Side-chain changes in a minibinder against ferredoxin

The starting design was a 79-residue helical minibinder, modelled with its third and fourth helices lying against a loop-rich surface of a ferredoxin from Actinomycetes. All structures, and all judgments of whether binding rose, fell or held, came from computation rather than measurement.

Target sequence: MKITVDRTLCVGSGMCALTAPTVFDQDEVDGTVRLLDPSPGEAHHAAAREAEESCPAAAIRISNGNP

Starting binder: NLIREFREAAQRIDGPTRRRAKEFLDLAESLMASPSFDASKGRLIATFLLAFTGFVRNGMAKRARISLRNGVETLRALQ

Modelled complex:
């Protein structure tokens, strides 16, 4: 699993950091998403997918070439 | 009730946060009454309600205030 974020699309709610705190963080100044782990271990895949699916601005992309 | 929890969370921070939370809810109500209201705007409102409440419940007052500020700015831009 490979993850990218587009901070220019991010509305800065911080929901992804609440949902997947090992993968995403909220910037302490502007509140936009920061990517902590672009290739998380399998234990974190479900939380990362949930963050992507629930993102209201589609600021998170998950590239999944691997089963 | 998500709105009730959001208001209660704001009261636990400070007076300016309570006022900004009221502003967020007033903006949300205006958007919901608009003929242009749609599911994506509803998801934005719900996301900010949940995120702010979540940060407060986790004791992250600074992050909660940032989330609420961004929420107000986002909804103002949608007016």
């Amino acid at each position: 699993m490979k993850i990218t974020v587009d901070r220019t699309l991010c509305v800065g709610s911080g929901m992804c950091a609440l949902t997947a705190p090992t993968v995403f963080d909220q910037d302490e100044v502007d509140g936009t998403v920061r990517l902590l782990d672009p290739s998380p271990g399998e234990a974190h895949h479900a939380a990362a997918r949930e963050a992507e699916e629930s993102c209201p601005a589609a600021a998170i992309r998950i590239s999944n070439g691997n089963p | 009730n998500l709105i009730r929890e959001f208001r209660e969370a704001a009261q636990r921070i400070d007076g300016p946060t309570r006022r900004r939370a009221k502003e967020f809810l007033d903006l949300a109500e205006s958007l919901m009454a608009s003929p242009s209201f749609d599911a994506s705007k509803g998801r934005l409102i719900a996301t900010f309600l949940l995120a702010f409440t979540g940060f407060v419940r986790n004791g992250m007052a600074k992050r909660a205030r940032i989330s609420l500020r961004n929420g107000v700015e986002t909804l103002r831009a949608l007016q």

Helix 3 supplied mostly nonpolar contacts. Leu44 rested on target Val11 and Pro56, Thr47 on Met15 and Pro56, Phe48 on Val11 and Ser13, Ala51 on Ser13 and Met15, and Phe55 on Gly14, Leu18 and Gln26. Helix 4 was more polar. Arg63 formed salt bridges with target Asp25 and Glu28, Ile66 leaned on Glu28, and Arg63, Ser67, Arg69 and Asn70 hydrogen-bonded to the target's backbone. Each variant was made from the best binder so far, called the template, and compared with it.

A variant with aspartate in place of Leu44, tryptophan in place of Phe55 and tyrosine in place of Arg69 is worth a look, because it was predicted to impair binding. It could not be placed reliably on the target, so only the old contacts offered clues. Aspartate brought charge to a spot facing nonpolar target Val11 and Pro56, tryptophan needed more room than phenylalanine, and tyrosine may have missed the arginine's bond to the target's Val29 backbone. The starting design remained the template.

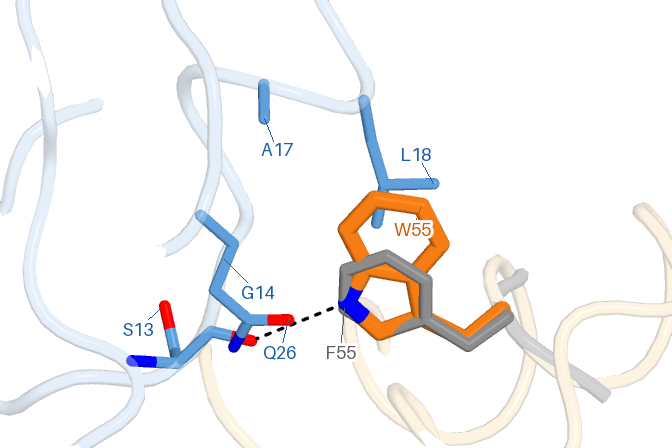
Tryptophan (orange, as for all new side chains) in place of Phe55 (gray, as for all old ones), with target Gly14, Leu18 and Gln26 in blue. In every panel, a dashed line is a polar contact in that particular model; only those that persist from model to model count as bonds in the text.

Lysine in place of Arg43 and tyrosine in place of Leu44 were set against the template, and the predicted advantage went to the variant. Arg43 had only grazed target Pro56, whereas Lys43 lay against Ser54 and Pro56 and hydrogen-bonded to the Glu53 backbone. Tyr44 kept the leucine's contacts with target Val11 and Pro56, and its broad ring also reached Ala57. Binder Thr74 newly met target Val11. Fuller coverage of this patch probably helped, though neither mutation could be credited alone. Both were carried forward.

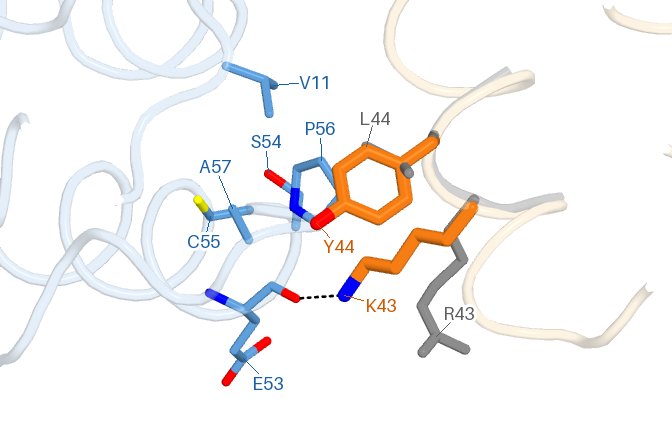
Tyrosine in place of Leu44 and lysine in place of Arg43, with target Val11, Glu53, Ser54, Pro56 and Ala57.

Benchmarked against the new template, a variant with alanine in place of Thr47 and aspartate in place of Ala51 ranked far lower for predicted binding. No dependable complex emerged. Both original residues had touched target Met15, so the pair may have removed packing on one side of the methionine while burying a charge on the other. Neither was kept.

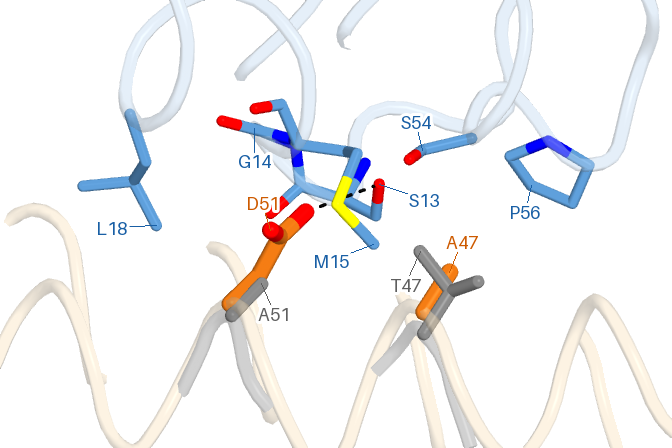
Aspartate in place of Ala51 and alanine in place of Thr47, with target Ser13, Met15 and Pro56.

The predicted outcome of valine in place of Phe55 and leucine in place of Asn70 was a large loss, and the variant's position on the target was uncertain. Valine was probably too short to span target Gly14, Leu18 and Gln26 as the ring had. Leucine, though close to asparagine in size, has no polar group to replace its hydrogen bonds to the backbone of target Gly12 and Asp30. The template stood.

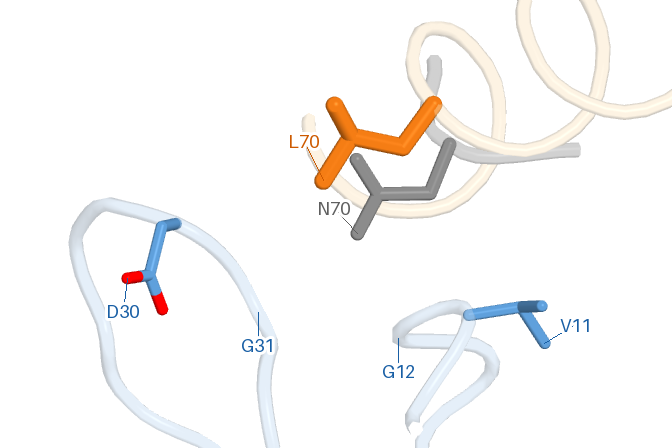
Leucine in place of Asn70, laid onto the earlier design's pose, with target Gly12 and Asp30.

With serine in place of Asn1, histidine in place of Lys62 and asparagine in place of Arg63, the target was predicted to be engaged better than by the template. Position 1 had no lasting contact either way. Lys62 had merely brushed target Glu28, but His62 hydrogen-bonded to its backbone. Asn63 gave up the arginine's salt bridges and backbone bond, and made its own hydrogen bond to target Gln26. Exposed salt bridges often contribute little because water competes for the charges, which may explain why shorter polar residues served here. This variant became the template.

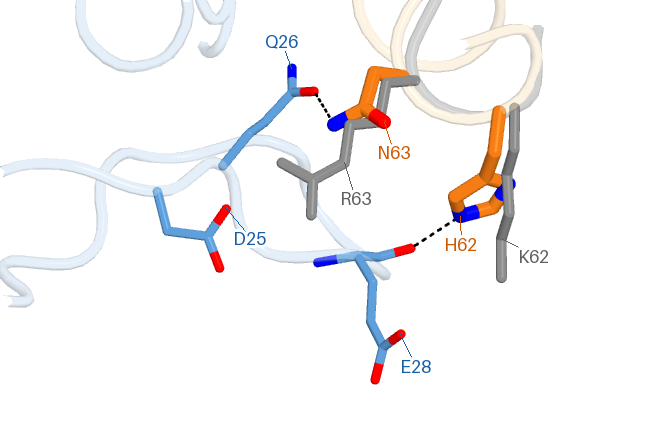
Asparagine in place of Arg63 and histidine in place of Lys62, with target Asp25, Gln26 and Glu28.

As for valine in place of Ala51 and leucine in place of Ser67, this binder was expected to hold the target far more loosely, and it had no convincing docked arrangement. Both original side chains were small and close to target Ser13, where Ser67 bonded to the backbone. Added bulk plausibly crowded that loop, and leucine could not supply the hydrogen bond. Both mutations were dropped.

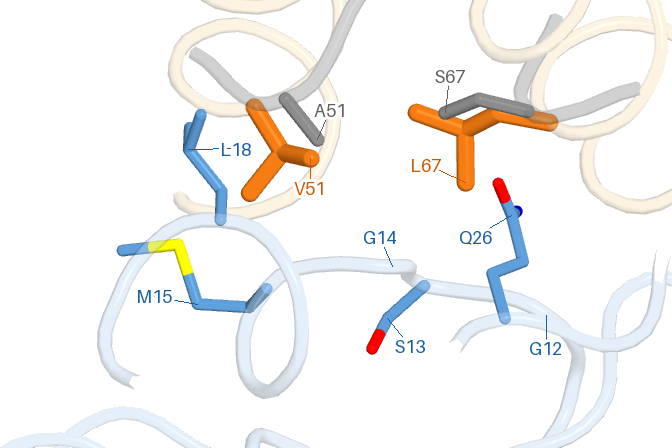
Valine in place of Ala51 and leucine in place of Ser67, with target Gly12, Ser13, Gly14 and Met15.

Proline in place of Thr47, tyrosine in place of Phe48 and arginine in place of Ser67 deserve a look, because together they were predicted to impair binding severely. The modelled placement was unreliable, and each mutation was suspect. Proline tends to disrupt a helix, tyrosine added a hydroxyl to a ring lying against target Val11 and Ser13, and arginine was far longer than the serine that had bonded to that loop. The template was unchanged.

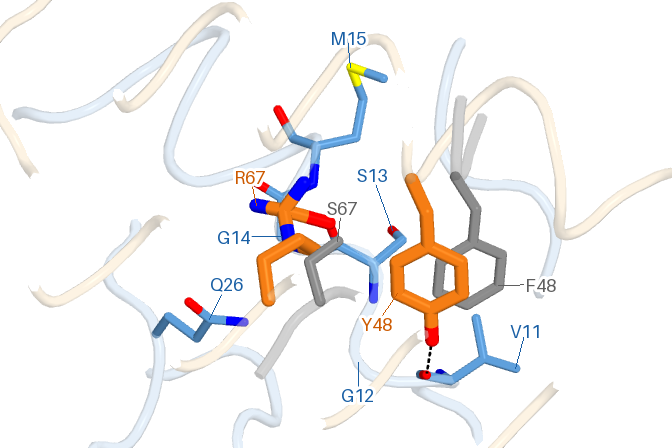
Arginine in place of Ser67 and tyrosine in place of Phe48, with target Val11, Gly12, Ser13 and Gly14.

When serine in place of Tyr44 and histidine in place of Phe48 were compared with the template, the template had a large predicted advantage. Ser44 lost target Val11 and Ala57 and hardly reached Pro56, while His48 kept target Ser13 but lost Val11. Binder Thr74 also left Val11. Binder Thr47 gained a hydrogen bond to the target's Ser54 backbone, but this apparently could not repay the lost nonpolar cover. The variant was discarded.

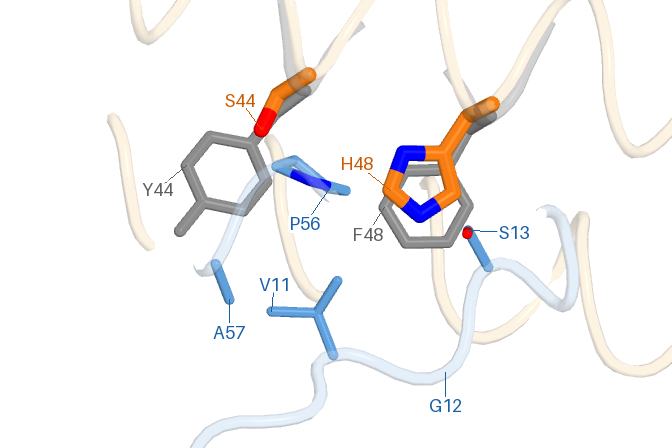
Histidine in place of Phe48 and serine in place of Tyr44, with target Val11, Ser13, Pro56 and Ala57.

Benchmarked against the template, a variant with aspartate in place of Ser36 and leucine in place of Met60 ranked higher for predicted binding. Both positions lay in binder loops and made no persistent contact with the target before or after, so the contacts did not explain the gain. Both mutations joined the template.

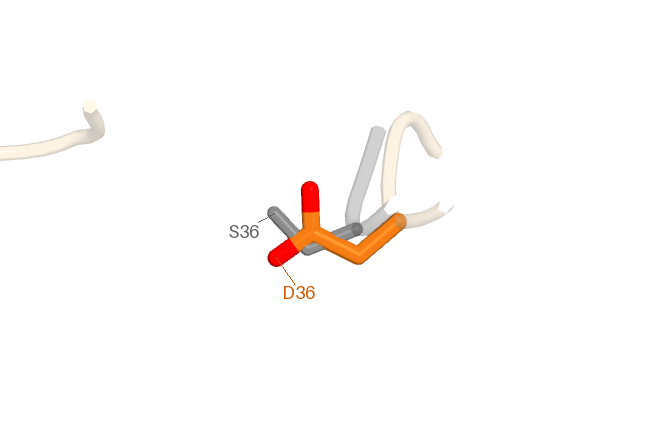
Aspartate in place of Ser36, with no target residue close enough to be drawn.

The predicted outcome of arginine in place of Ala39, alanine in place of Ser40 and phenylalanine in place of Asn58 was essentially no change. Positions 39 and 40 stayed clear of the target. Asn58 had skimmed target Leu18, and Phe58 settled against it, a sensible nonpolar pairing that brought no net benefit in this combination. The template was retained.

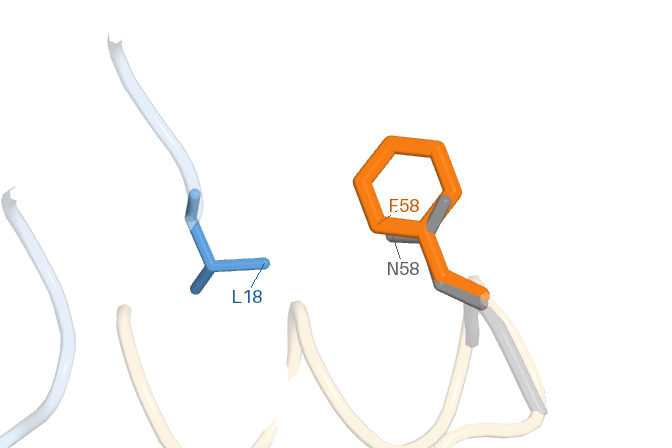
Phenylalanine in place of Asn58, with target Leu18.

With lysine in place of Arg7 and histidine in place of Asn63, computed engagement of the target was worse than the template's. Position 7 had no sustained contact with either side chain. His63 still touched target Gln26 but lacked the asparagine's hydrogen bond. That lost bond was the likelier cause, although the mutations were not separated. Neither was adopted.

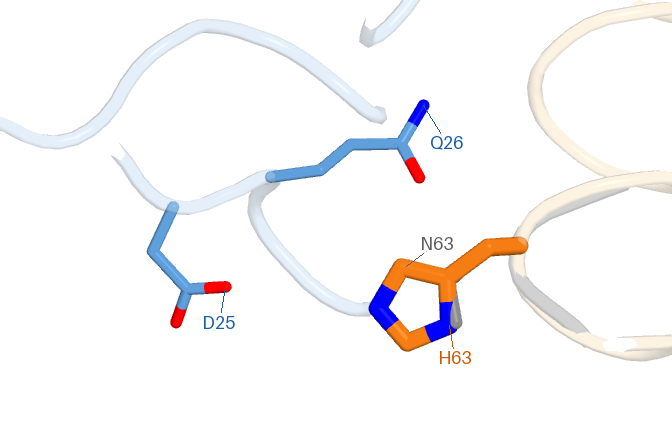
Histidine in place of Asn63, with target Asp25 and Gln26.

As for methionine in place of Leu2, methionine in place of Ile13 and phenylalanine in place of Asn58, this binder was predicted to hold the target more tightly. Neither methionine made lasting contact, while Phe58 again lay against target Leu18. The same contact had earlier accompanied a tie, so it could not account for the result by itself, and the accompanying mutations presumably mattered in one variant or both. All three were carried forward.

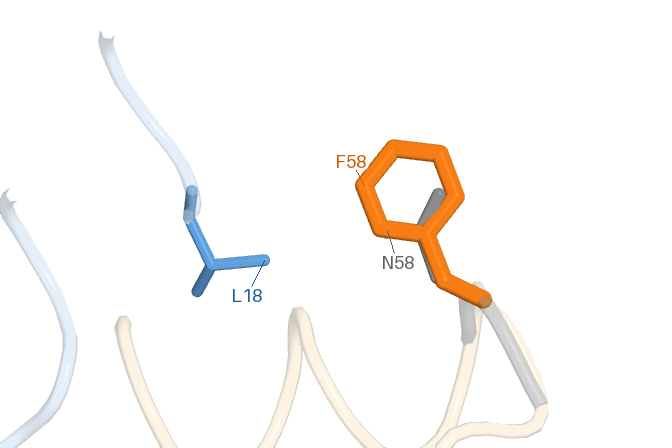
Phenylalanine in place of Asn58, beside target Leu18.

Histidine in place of Phe48, lysine in place of Phe58 and histidine in place of Asn63 merit a look, because the set was predicted to weaken binding greatly. His48 still met target Val11 and Ser13, Lys58 still met Leu18, and His63 again touched Gln26 without a hydrogen bond. Proximity was evidently not enough: polar or charged side chains now faced nonpolar ones, where phenylalanine had probably been the better match. The template stayed as it was.

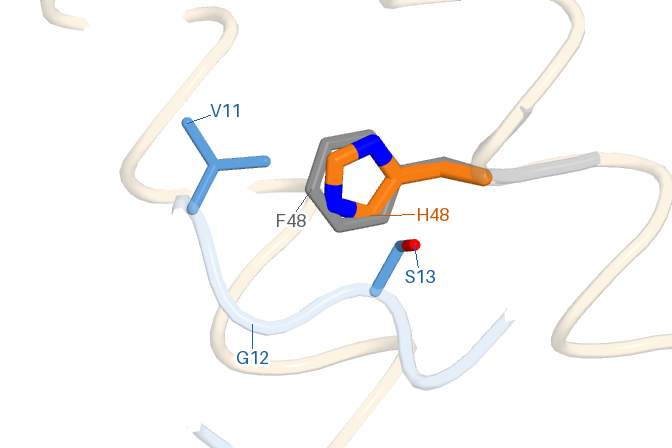
Histidine in place of Phe48, with target Val11, Gly12 and Ser13.

Weighing tryptophan in place of Thr47 and tyrosine in place of His62 against the template gave the template a large predicted advantage. Trp47 kept target Met15 and Pro56, added Ser13, Ser54 and Cys55, and hydrogen-bonded to Ser13. Tyr62 preserved the bond to the target's Glu28 backbone and leaned on that residue, and binder Ser67 pressed against target Ser13. However, binder Lys43 lost its Glu53 bond and Ser54 contact. The bulky tryptophan may have disturbed the neighboring fit, making the extra contacts misleading. Both mutations were set aside.

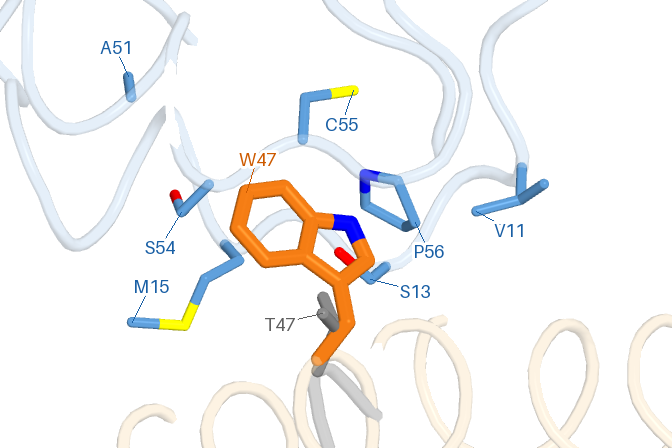
Tryptophan in place of Thr47, with target Ser13, Met15, Ser54, Cys55 and Pro56.

Benchmarked against the template, a variant with arginine in place of Lys43 and glycine in place of Ser67 ranked far lower for predicted binding. Arg43 kept target Pro56 but lost Ser54, and bonded to the backbone of Cys55 instead of Glu53, while binder Tyr44 lost target Ala57. Gly67 lost the bond to target Ser13 and made only glancing contacts. Shared charge apparently did not make arginine equivalent to lysine, though glycine, which also tends to weaken helices, could have caused much of the loss. The template was kept.

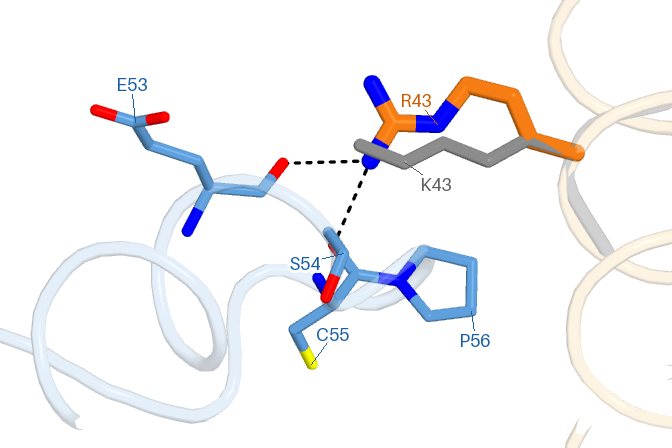
Arginine in place of Lys43, with target Glu53, Ser54, Cys55 and Pro56.

The predicted outcome of leucine in place of Ala51, methionine in place of Phe58 and histidine in place of Asn70 was a steep loss, with no trustworthy model of the complex. Leucine may have overfilled the space beside target Ser13 and Met15, and histidine may not have reproduced the asparagine's backbone bonds to target Gly12 and Asp30. Methionine, being nonpolar, seemed a milder change opposite target Leu18. None was retained.

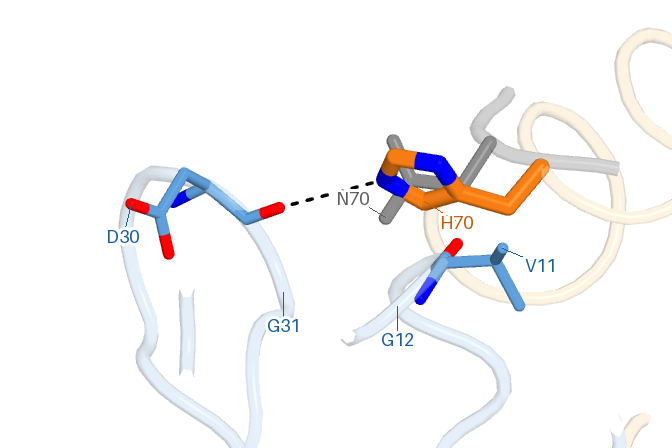
Histidine in place of Asn70, with target Gly12 and Asp30.

With leucine in place of both Lys43 and Tyr44, the target was predicted to be engaged far worse than by the template. Leu43 touched only target Pro56, losing Ser54 and the Glu53 bond. Leu44 returned to its starting contacts with target Val11 and Pro56, without Ala57. Nonpolar character alone seemed insufficient where the longer lysine and tyrosine had reached further. The template stood.

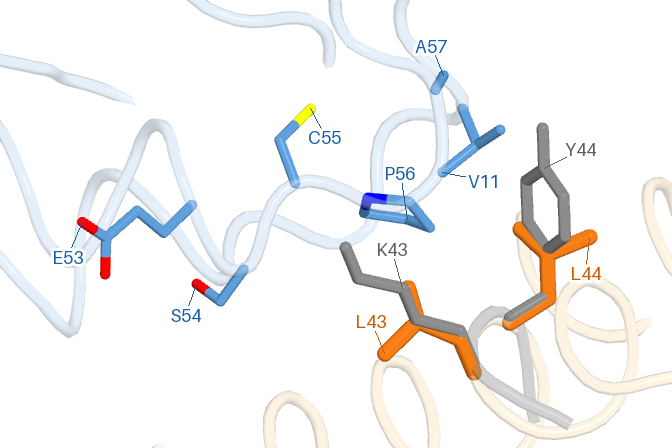
Leucine in place of Tyr44 and of Lys43, with target Val11, Glu53, Ser54, Pro56 and Ala57.

As for methionine in place of Tyr44, phenylalanine in place of Ala51 and histidine in place of Asn70, this binder was expected to hold the target far more loosely, and its placement was unresolved. It gave up the ring covering target Val11, Pro56 and Ala57, put a large group beside Ser13 and Met15, and replaced the amide that had bonded to Gly12 and Asp30. Any of these could have been responsible, and none was carried forward.

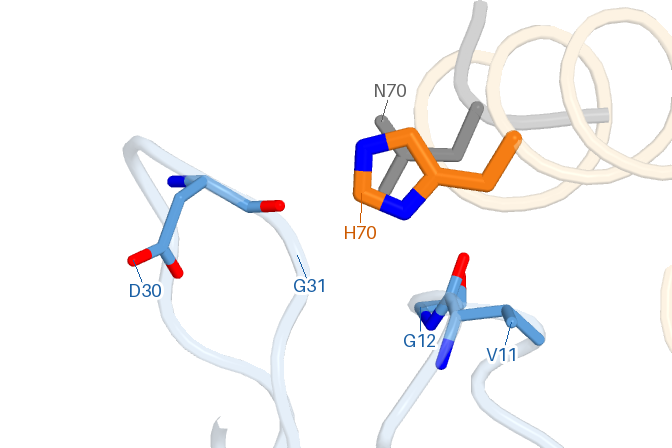
Histidine in place of Asn70, with target Val11, Gly12, Asp30 and Gly31.

The best design overall was therefore the template carrying Ser1, Met2, Met13, Asp36, Lys43, Tyr44, Phe58, Leu60, His62 and Asn63. Its predicted binding ranked far above that of the starting design, and its interface was modelled with confidence.

Final binder: SMIREFREAAQRMDGPTRRRAKEFLDLAESLMASPDFDASKGKYIATFLLAFTGFVRFGLAHNARISLRNGVETLRALQ

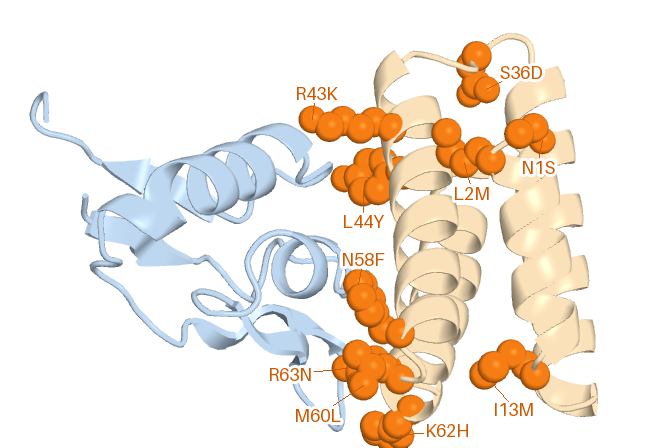
The whole final complex, with the target pale blue, the binder pale orange and the side chains that differ from the start as orange spheres.

On helix 3, the predictions favored aromatic rings over the target's nonpolar side chains: Tyr44 on Val11, Pro56 and Ala57, Phe48 on Val11, Phe55 on Leu18 and, less certainly, Phe58 on Leu18 too. They favored compact Thr47 and Ala51 beside target Met15, and Lys43 reaching the target's Glu53 backbone. On helix 4, they favored hydrogen bonds, from Ser67 and Asn70 to the backbone of target Ser13, Gly12 and Asp30, from His62 to the Glu28 backbone, and from Asn63 to Gln26. Binder Ile66 and Arg69 also stayed in contact, but were untested or little tested.

Because mutations always came in groups, these preferences remain inferences. The predictions argued against bulk or charge at binder position 51, replacing Thr47, Ser67 or Asn70, and exchanging the aromatic rings for small or polar residues. They favored a close fit and well-placed hydrogen bonds over additional contacts or salt bridges for their own sake.